Changing a minibinder against Clostridium thiamine diphosphokinase

The target is thiamine diphosphokinase from Clostridium.

Target sequence: MYIEKVLVICGGDMPSQELLEAEIISSQYVIAADKGGEVLYKYKRCPDLLVGDFDSIDNKTIDYFKQRNTPIEKYPMEKDFTDGEMAVEKAIAMNPQEIVLLGCNGARLDHVFSSIGLLYKVLKSNIRAYIKNDNNTIFLSDRSTCINPKKEYADRKLSVLPYGAEVTNLTIKGAKYPLNNFQLRIGDMLTVSNEFIGCQVDITFDSGILIIFLSKD

Starting binder: MIILKDLGFGVDVVVVFKKKKDNKTYLAGRVFTKENELLPFHAVFEDDGKLISESYPNKDLLKKVFEKLNQ

Here is the predicted structure of the unmutated complex.
């Protein structure tokens, strides 16, 4: 099997149909984690794999996937991993170029914050990873990167924060509020809500890991 | 993305991935009835159209997809 992009759908807030369908059609493999299967059932779509302990997913939804011969991997309720972690490990094992995660946000902020750990796990496997919902695209970078302001990003803010204690000599070129050799430390907020001005944005730094947000209201 | 209709199997197919590497063609696709999506497929073909790996029950559908892509 040759897989370039894997989509993982977690059990948080459902993405819109538009976002879900755009990500499904651009992916070669789709994994639903537990309650993440509900949005697929809602829109009559079918994943390649359903994983989890299935303590929060409706039996009707599981039956829908069984009728379609969807592979289902059930894990015990007593587990060392979250359903999201298990799904991400499955995705990493396929050695894709990219993993996109949907359904990582919800009312519990501890879950939202901990989902950044899923991005970190993928980063350490040298795979590009993105958390997406209708208002946000989030990724980590441990090296210089560039962002082209596509039409879908035109109304988004660009925010960067450190993942860890600091990011050294941070330089941002091509954004409305450029930076030159800035020492970004945990707690700094100067780097939040930057803007695109129609140019490619180049982000360089010497050490550290950035959390990068492309967000809109 | 390549949309294939009228394949003779009661479904439409959306080919979401096609890559040619080392004299093999790698395919992934999504399969639709009028009402819903069925199990997605993954397939590997040799250049001559020989199916050498698949993840889908209906091999004849996969062979038809390969034929259409090479017209």
């Amino acid at each position: 099997m040759y897989i370039e992009k894997v989509l993982v759908i977690c059990g948080g807030d459902m993405p819109s149909q538009e976002l879900l369908e755009a990500e499904i059609i651009s992916s070669q493999y789709v994994i639903a984690a537990d309650k993440g299967g509900e949005v697929l059932y809602k829109y009559k779509r079918c994943p390649d794999l359903l994983v989890g302990d299935f303590d929060s997913i409706d039996n009707k939804t599981i039956d829908y996937f069984k009728q379609r011969n969807t592979p289902i991997e059930k894990y015990p309720m007593e587990k060392d991993f979250t359903d999201g972690e298990m799904a991400v490990e499955k995705a990493i094992a396929m050695n894709p170029q990219e993993i996109v995660l949907l359904g990582c946000n919800g009312a519990r902020l501890d879950h939202v914050f901990s989902s950044i750990g899923l991005l970190y796990k993928v980063l350490k496997s040298n795979i590009r990873a993105y958390i997406k919902n209708d208002n946000n695209t989030i990724f980590l970078s441990d090296r210089s990167t560039c962002i082209n302001p596509k039409k879908e990003y035109a109304d988004r803010k660009l925010s960067v924060l450190p993942y860890g204690a600091e990011v050294t000599n941070l330089t941002i070129k091509g954004a409305k509020y450029p930076l030159n050799n800035f020492q970004l430390r945990i707690g700094d907020m100067l780097t939040v809500s930057n803007e695109f001005i129609g140019c490619q944005v180049d982000i360089t730094f010497d050490s550290g890991i950035l959390i990068i947000f492309l967000s809109k209201d | 993305m390549i949309i294939l209709k009228d394949l003779g199997f009661g479904v439409d197919v959306v080919v979401v991935f096609k890559k040619k590497k080392d004299n093999k063609t790698y395919l992934a696709g999504r399969v639709f009835t009028k009402e819903n999506e069925l199990l997605p497929f993954h397939a590997v073909f040799e250049d001559d159209g020989k199916l050498i790996s698949e993840s889908y029950p209906n091999k004849d559908l996969l062979k038809k997809v390969f034929e259409k892509l090479n017209q």

Every structure and binding outcome here comes from computation rather than measurement.

Round 1. Binder A28, on the third strand, rests against target Q28. Does A28G compromise binding? Prediction: no, binding is about the same, and the starting binder remains the parent sequence. Glycine makes no steady contact, and binder F17 slips off target Y2 and E4. The alanine methyl appears to contribute little.

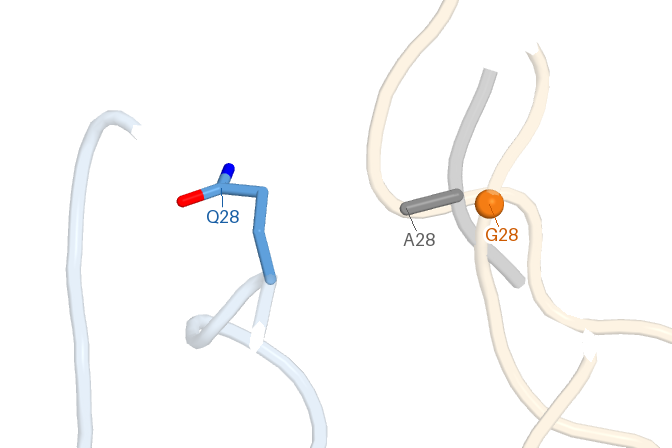
A28G beside target Q28, with the old side chain gray, the new residue orange and the target blue. Only one of the repeated predictions is pictured each time, with dashes for its possible hydrogen bonds; the description keeps to bonds found in a majority of the models.

Round 2. Binder K19, on the second strand, packs against and hydrogen-bonds to target Y2, and forms a salt bridge with target E4. How would you characterise the outcome of K19R? Prediction: severely impaired binding, so the change is dropped. The model cannot place this binder reliably. Arginine keeps the charge, but its broad, flat tip may fit less well here.

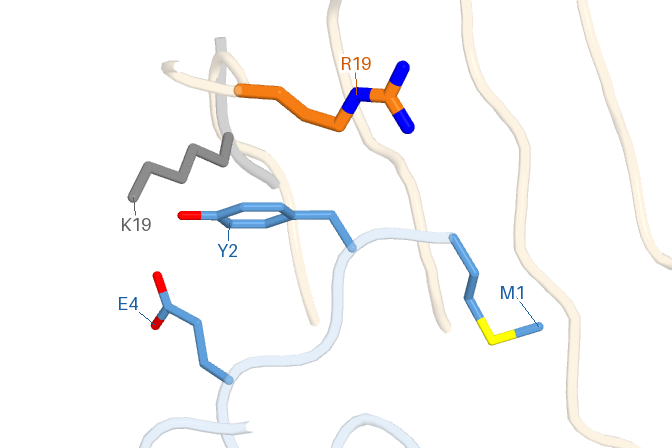
K19R overlaid on the parent's pose, with target M1, Y2 and E4.

Round 3. Binder K21 only grazes target Y2. Binder R30, on the third strand, lies against target I24 and hydrogen-bonds to the target C46 backbone, close to the like charge of target R45. Is K21I+R30A affinity-enhancing, affinity-reducing or affinity-neutral? Prediction: strongly affinity-reducing, and the parent stands. No dependable complex emerges. Losing the arginine's contacts could outweigh any relief from repulsion, but the two changes cannot be judged separately.

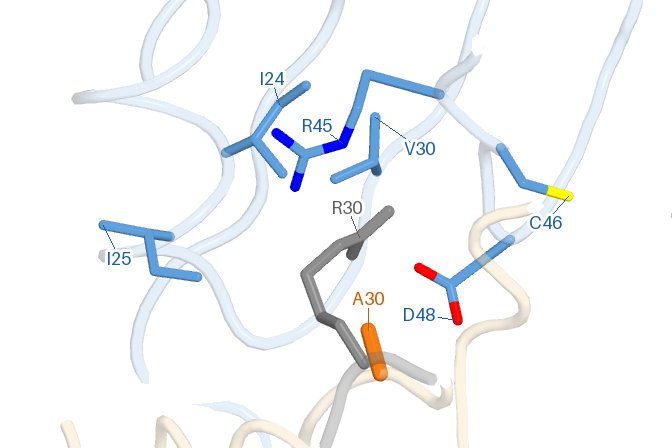
R30A overlaid on the parent's pose, with target I24, R45 and C46.

Round 4. Binder K21, at the end of the second strand, still just brushes target Y2. If we make K21H, do we lose affinity? Prediction: no, we gain it, and this becomes the parent sequence. Histidine packs on Y2 and hydrogen-bonds to it, while binder R30 gains a hydrogen bond to the target I24 backbone. A compact polar ring probably suits the tyrosine better than a flexible lysine does.

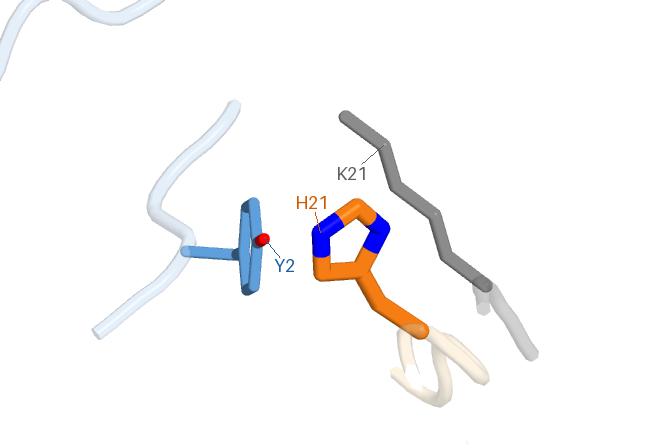
K21H beside target Y2.

Round 5. Binder L38, on the fourth strand, forms backbone hydrogen bonds with the backbone of target K44 and C46, and lays its side chain against target R45. Does L38N compromise binding? Prediction: yes, badly, and we discard it. The binder's position becomes uncertain. Asparagine could make the same backbone bonds, which suggests that leucine's nonpolar side chain also matters, perhaps by shielding them from water.

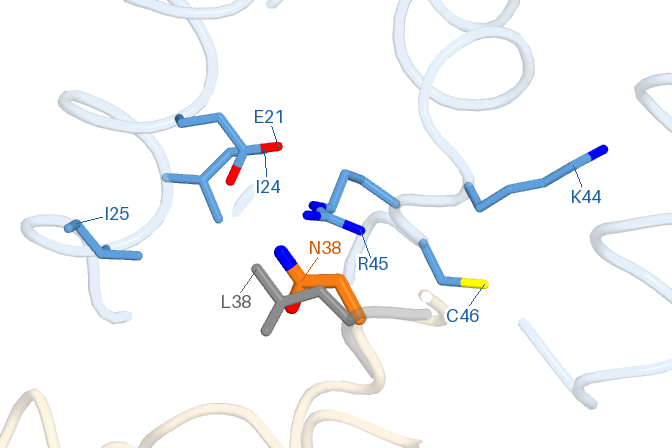
L38N overlaid on the parent's pose, with target I24, K44, R45 and C46.

Round 6. The binder's M1 touches target I25. Binder H42, on the fourth strand, packs on the target's M1 and hydrogen-bonds to target D48 and the target Q28 backbone. What is the binding outcome of M1I+H42F? Prediction: greatly impaired binding, so neither change is kept. No trustworthy pose is found. Phenylalanine cannot make histidine's side-chain hydrogen bonds, a plausible cause, though M1I may share the responsibility.

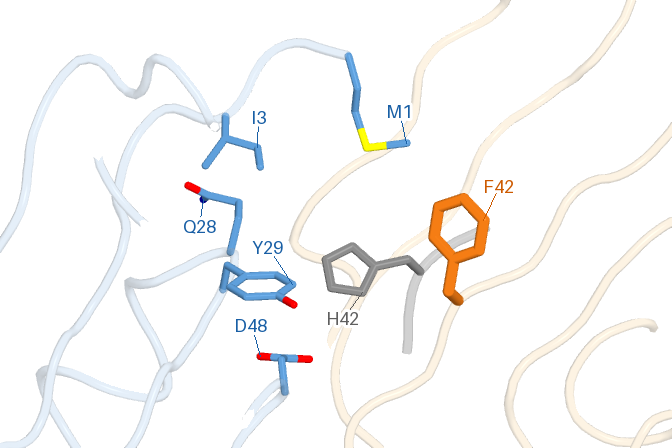
H42F with target M1, Q28 and D48.

Round 7. Binder L39, on the fourth strand, packs against target C46. Does L39D enhance affinity, reduce it or leave it alone? Prediction: it sharply reduces affinity, and the parent is unchanged. The model settles on no clear arrangement. A short, charged side chain is probably a poor cover for the cysteine, even with positively charged target R68 nearby.

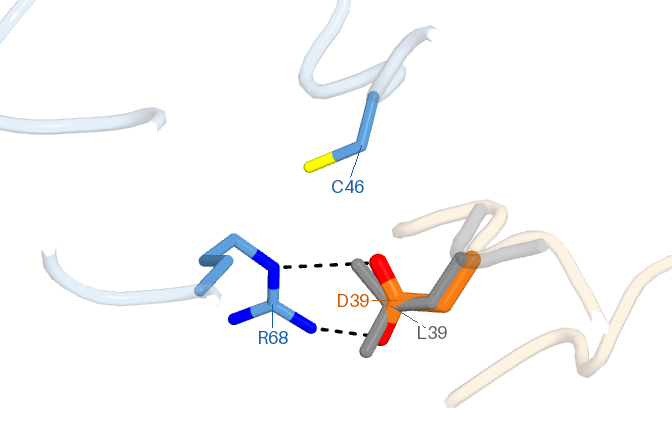
L39D with target C46 and R68.

Round 8. Binder L39 again sits on target C46, while binder N70, in the helix, has no lasting target contact. If we make L39F+N70K, do we lose affinity? Prediction: no, we gain it, and both changes enter the parent sequence. F39 covers C46 and reaches target R68; K70 stays clear of the target. Binder L38 and F32 gain packing on target I24 and I25 respectively, and binder N36 hydrogen-bonds to target R45, while binder V16 leaves target S26 and S27. An aromatic face suits both cysteine and arginine, but its contribution is not isolated from that of N70K.

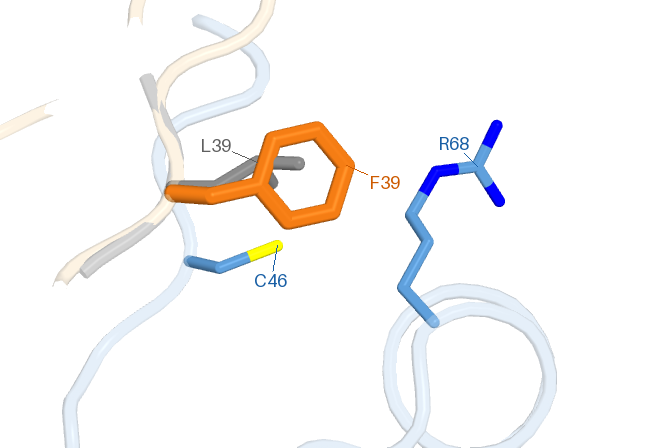
L39F with target C46 and R68.

Round 9. Binder L38 now packs on target I24 and R45, alongside its backbone bonds to target K44 and C46. Binder E46, further along the fourth strand, has no regular partner on the target. Does L38A+E46F compromise binding? Prediction: yes, severely, and the pair is rejected. The complex is no longer well defined. Alanine is probably too small to replace leucine's packing, although E46F could also disturb the binder itself.

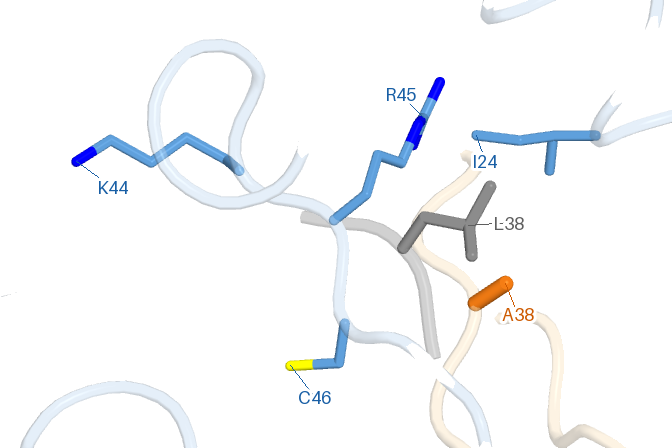
L38A with target I24, K44, R45 and C46.

Round 10. Binder P40, on the fourth strand, nestles against target C46 and D48. How would you characterise the outcome of P40Y? Prediction: heavily impaired binding, so proline stays. The model offers no reliable placement. Tyrosine may be too bulky this close to the target loop, and the change also removes proline's restraint on the backbone.

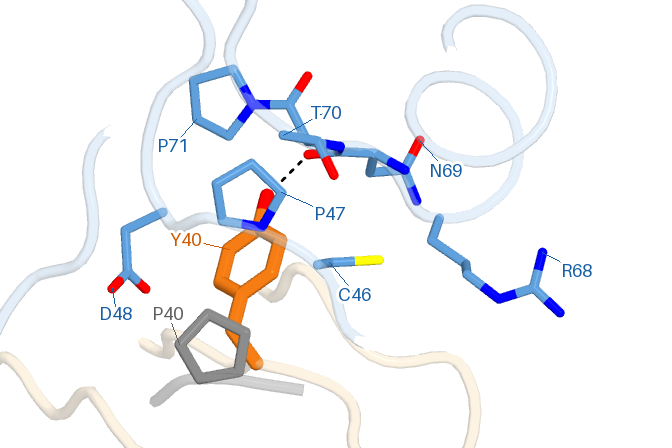
P40Y with target C46, P47, D48 and R68.

Round 11. Binder F17, on the second strand, lies against target Y2, E4 and Q28. Is F17K affinity-enhancing, affinity-reducing or affinity-neutral? Prediction: affinity-reducing, and it is not carried forward. Lysine touches the same residues and adds a salt bridge to E4, but binder H21 loses its packing and hydrogen bond with Y2. The new charge pair apparently fails to repay that loss.

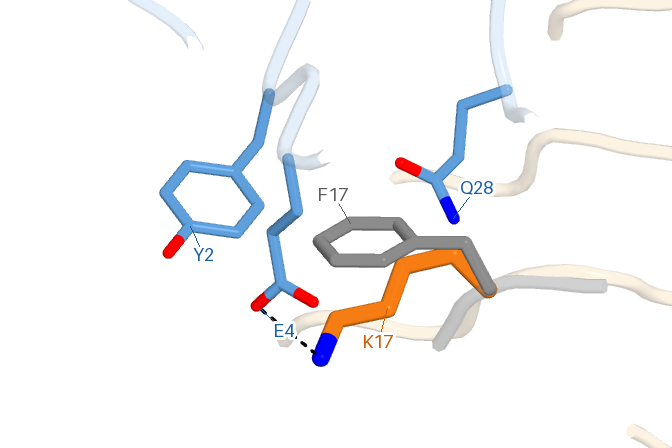
F17K with target Y2, E4 and Q28.

Round 12. Binder L38 still packs on target I24 and R45, with its backbone paired to target K44 and C46. If we make L38M, do we lose affinity? Prediction: no, affinity rises, giving a new parent sequence. Methionine has the same partners, so the contacts alone do not explain the gain. Its flexible nonpolar chain may simply fit more snugly.

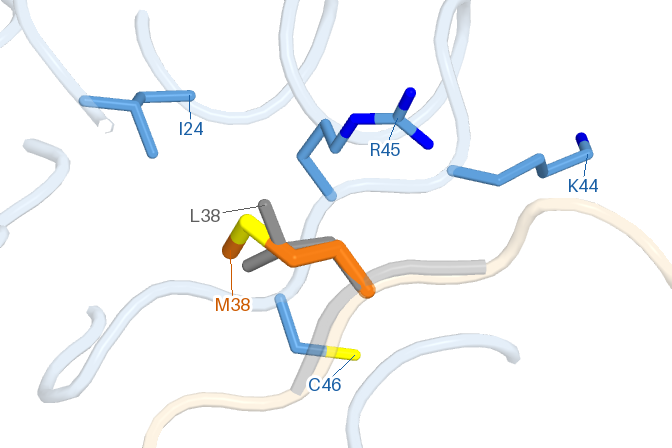
L38M with target I24, K44, R45 and C46.

Round 13. Binder F17 continues to cover target Y2, E4 and Q28. Does F17G compromise binding? Prediction: it doesn't; it strengthens it, and G17 joins the parent sequence. Glycine scarcely meets Q28, but the backbone of neighbouring binder V16 now hydrogen-bonds to that residue. Removing the side chain may let the strand settle against the target, which the long lysine of round 11 would not allow.

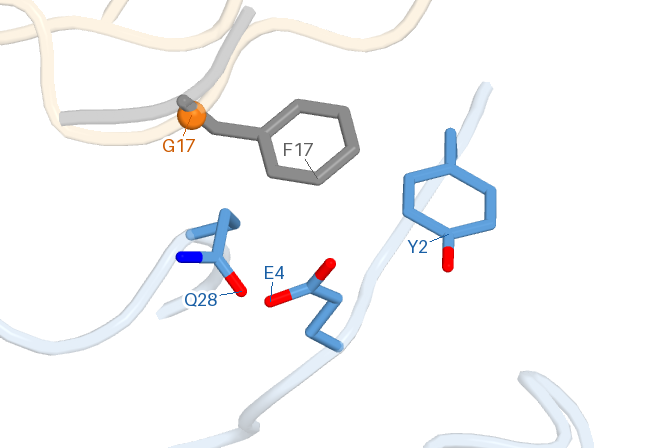
F17G with target Y2, E4 and Q28.

Round 14. In this parent, binder K19 simply packs on target Y2, and binder P40 on target C46 and D48. What is the binding outcome of K19R+P40A? Prediction: impaired binding, so both are set aside. R19 stays on Y2, while A40 forms a backbone hydrogen bond with C46 and touches target P47 and D48. Binder F32 and H42 gain packing on target I25 and Y29 respectively, but binder Y26 leaves Y2. Round 2 makes the arginine a suspect, though that was a different parent and P40A is not tested alone.

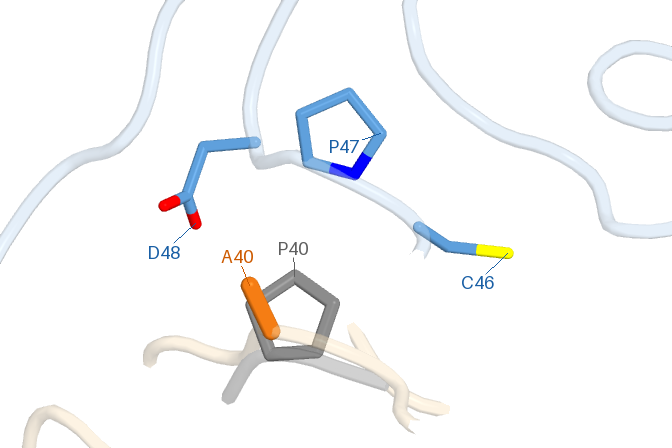
P40A with target C46, P47 and D48.

Round 15. Binder V16, on the second strand, packs on target I25, S27 and Q28, and its backbone hydrogen-bonds to Q28. Does V16Q enhance affinity, reduce it or leave it alone? Prediction: it reduces affinity, and valine stays. Glutamine hydrogen-bonds to the backbone of target I24, I25 and S27, and it packs on I25, as binder V14 and F32 now do too. However, the Q28 bond goes, binder Y26 leaves target Y2, and binder R30 loses a hydrogen bond to S27. The new polar contacts seem to displace a better arrangement.

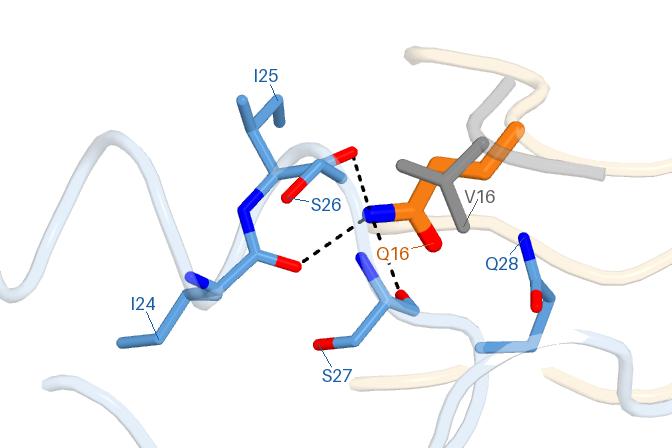
V16Q with target I24, I25, S27 and Q28.

Round 16. Binder A28 still rests on target Q28. If we make A28L, do we lose affinity? Prediction: yes, affinity falls steeply, and the change is dropped. Leucine keeps Q28 and reaches the target's M1, but binder H42 loses its hydrogen bonds to target Q28 and D48, and binder R30 loses one to target S27. Since glycine was tolerated here, the likely trouble is bulk crowding the neighbours.

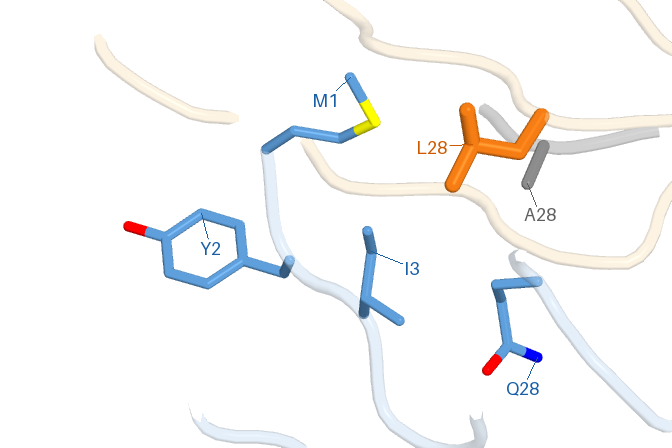
A28L with target M1, Y2, I3 and Q28.

Round 17. Binder M38 packs on target I24 and R45 and pairs its backbone with target K44 and C46. Does M38Q compromise binding? Prediction: yes, drastically, and methionine stays. The model cannot dock this variant with any certainty. Glutamine is close to methionine in length, so polarity is the likely problem, as with asparagine in round 5.

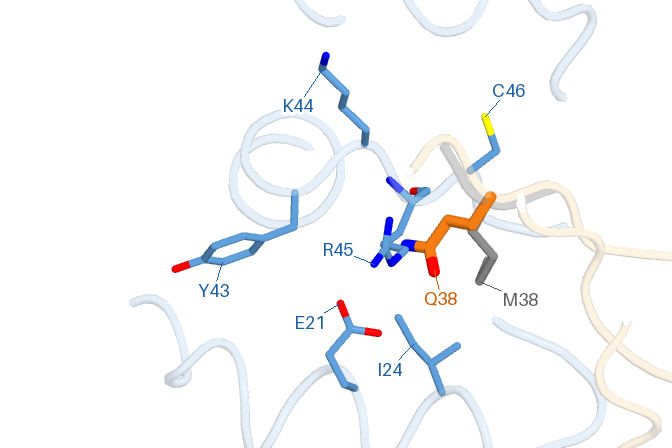
M38Q overlaid on the parent's pose, with target I24, K44, R45 and C46.

The best design is the parent sequence from round 13, carrying F17G+K21H+L38M+L39F+N70K. It is predicted to bind far better than the starting binder, with a confidently modelled interface.

Final binder: MIILKDLGFGVDVVVVGKKKHDNKTYLAGRVFTKENEMFPFHAVFEDDGKLISESYPNKDLLKKVFEKLKQ

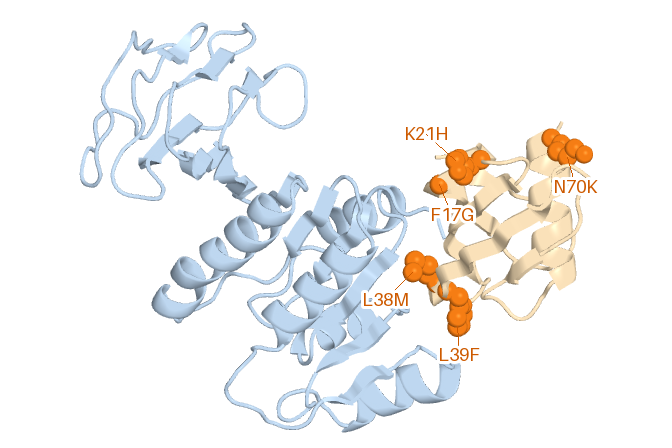
The final complex, with the target pale blue, the binder pale orange and the side chains that differ from the start as orange spheres.

So what does this target want? The predictions favor a binder strand that pairs with the backbone of target K44 and C46. Binder position 38 needs a sizeable nonpolar side chain against target I24 and R45, with methionine preferred to leucine and polar amides to be avoided. At binder position 39, they favor a hydrophobic group over target C46, such as the phenylalanine that arrived with N70K, and disfavor aspartate. At binder position 40, proline is preferred to bulky tyrosine.

Around target I25, S27 and Q28, the predictions favor small binder residues: valine at 16, glycine at 17 and alanine or glycine at 28. Beside target Y2, they favor histidine at binder position 21 and lysine over arginine at 19. Binder R30 and H42 hydrogen-bond to the target and look worth keeping, though each was replaced only alongside another change. Avoid adding a salt bridge, hydrogen bond or bulky group at the expense of neighbouring contacts, a trade that repeatedly accompanies weaker predicted binding.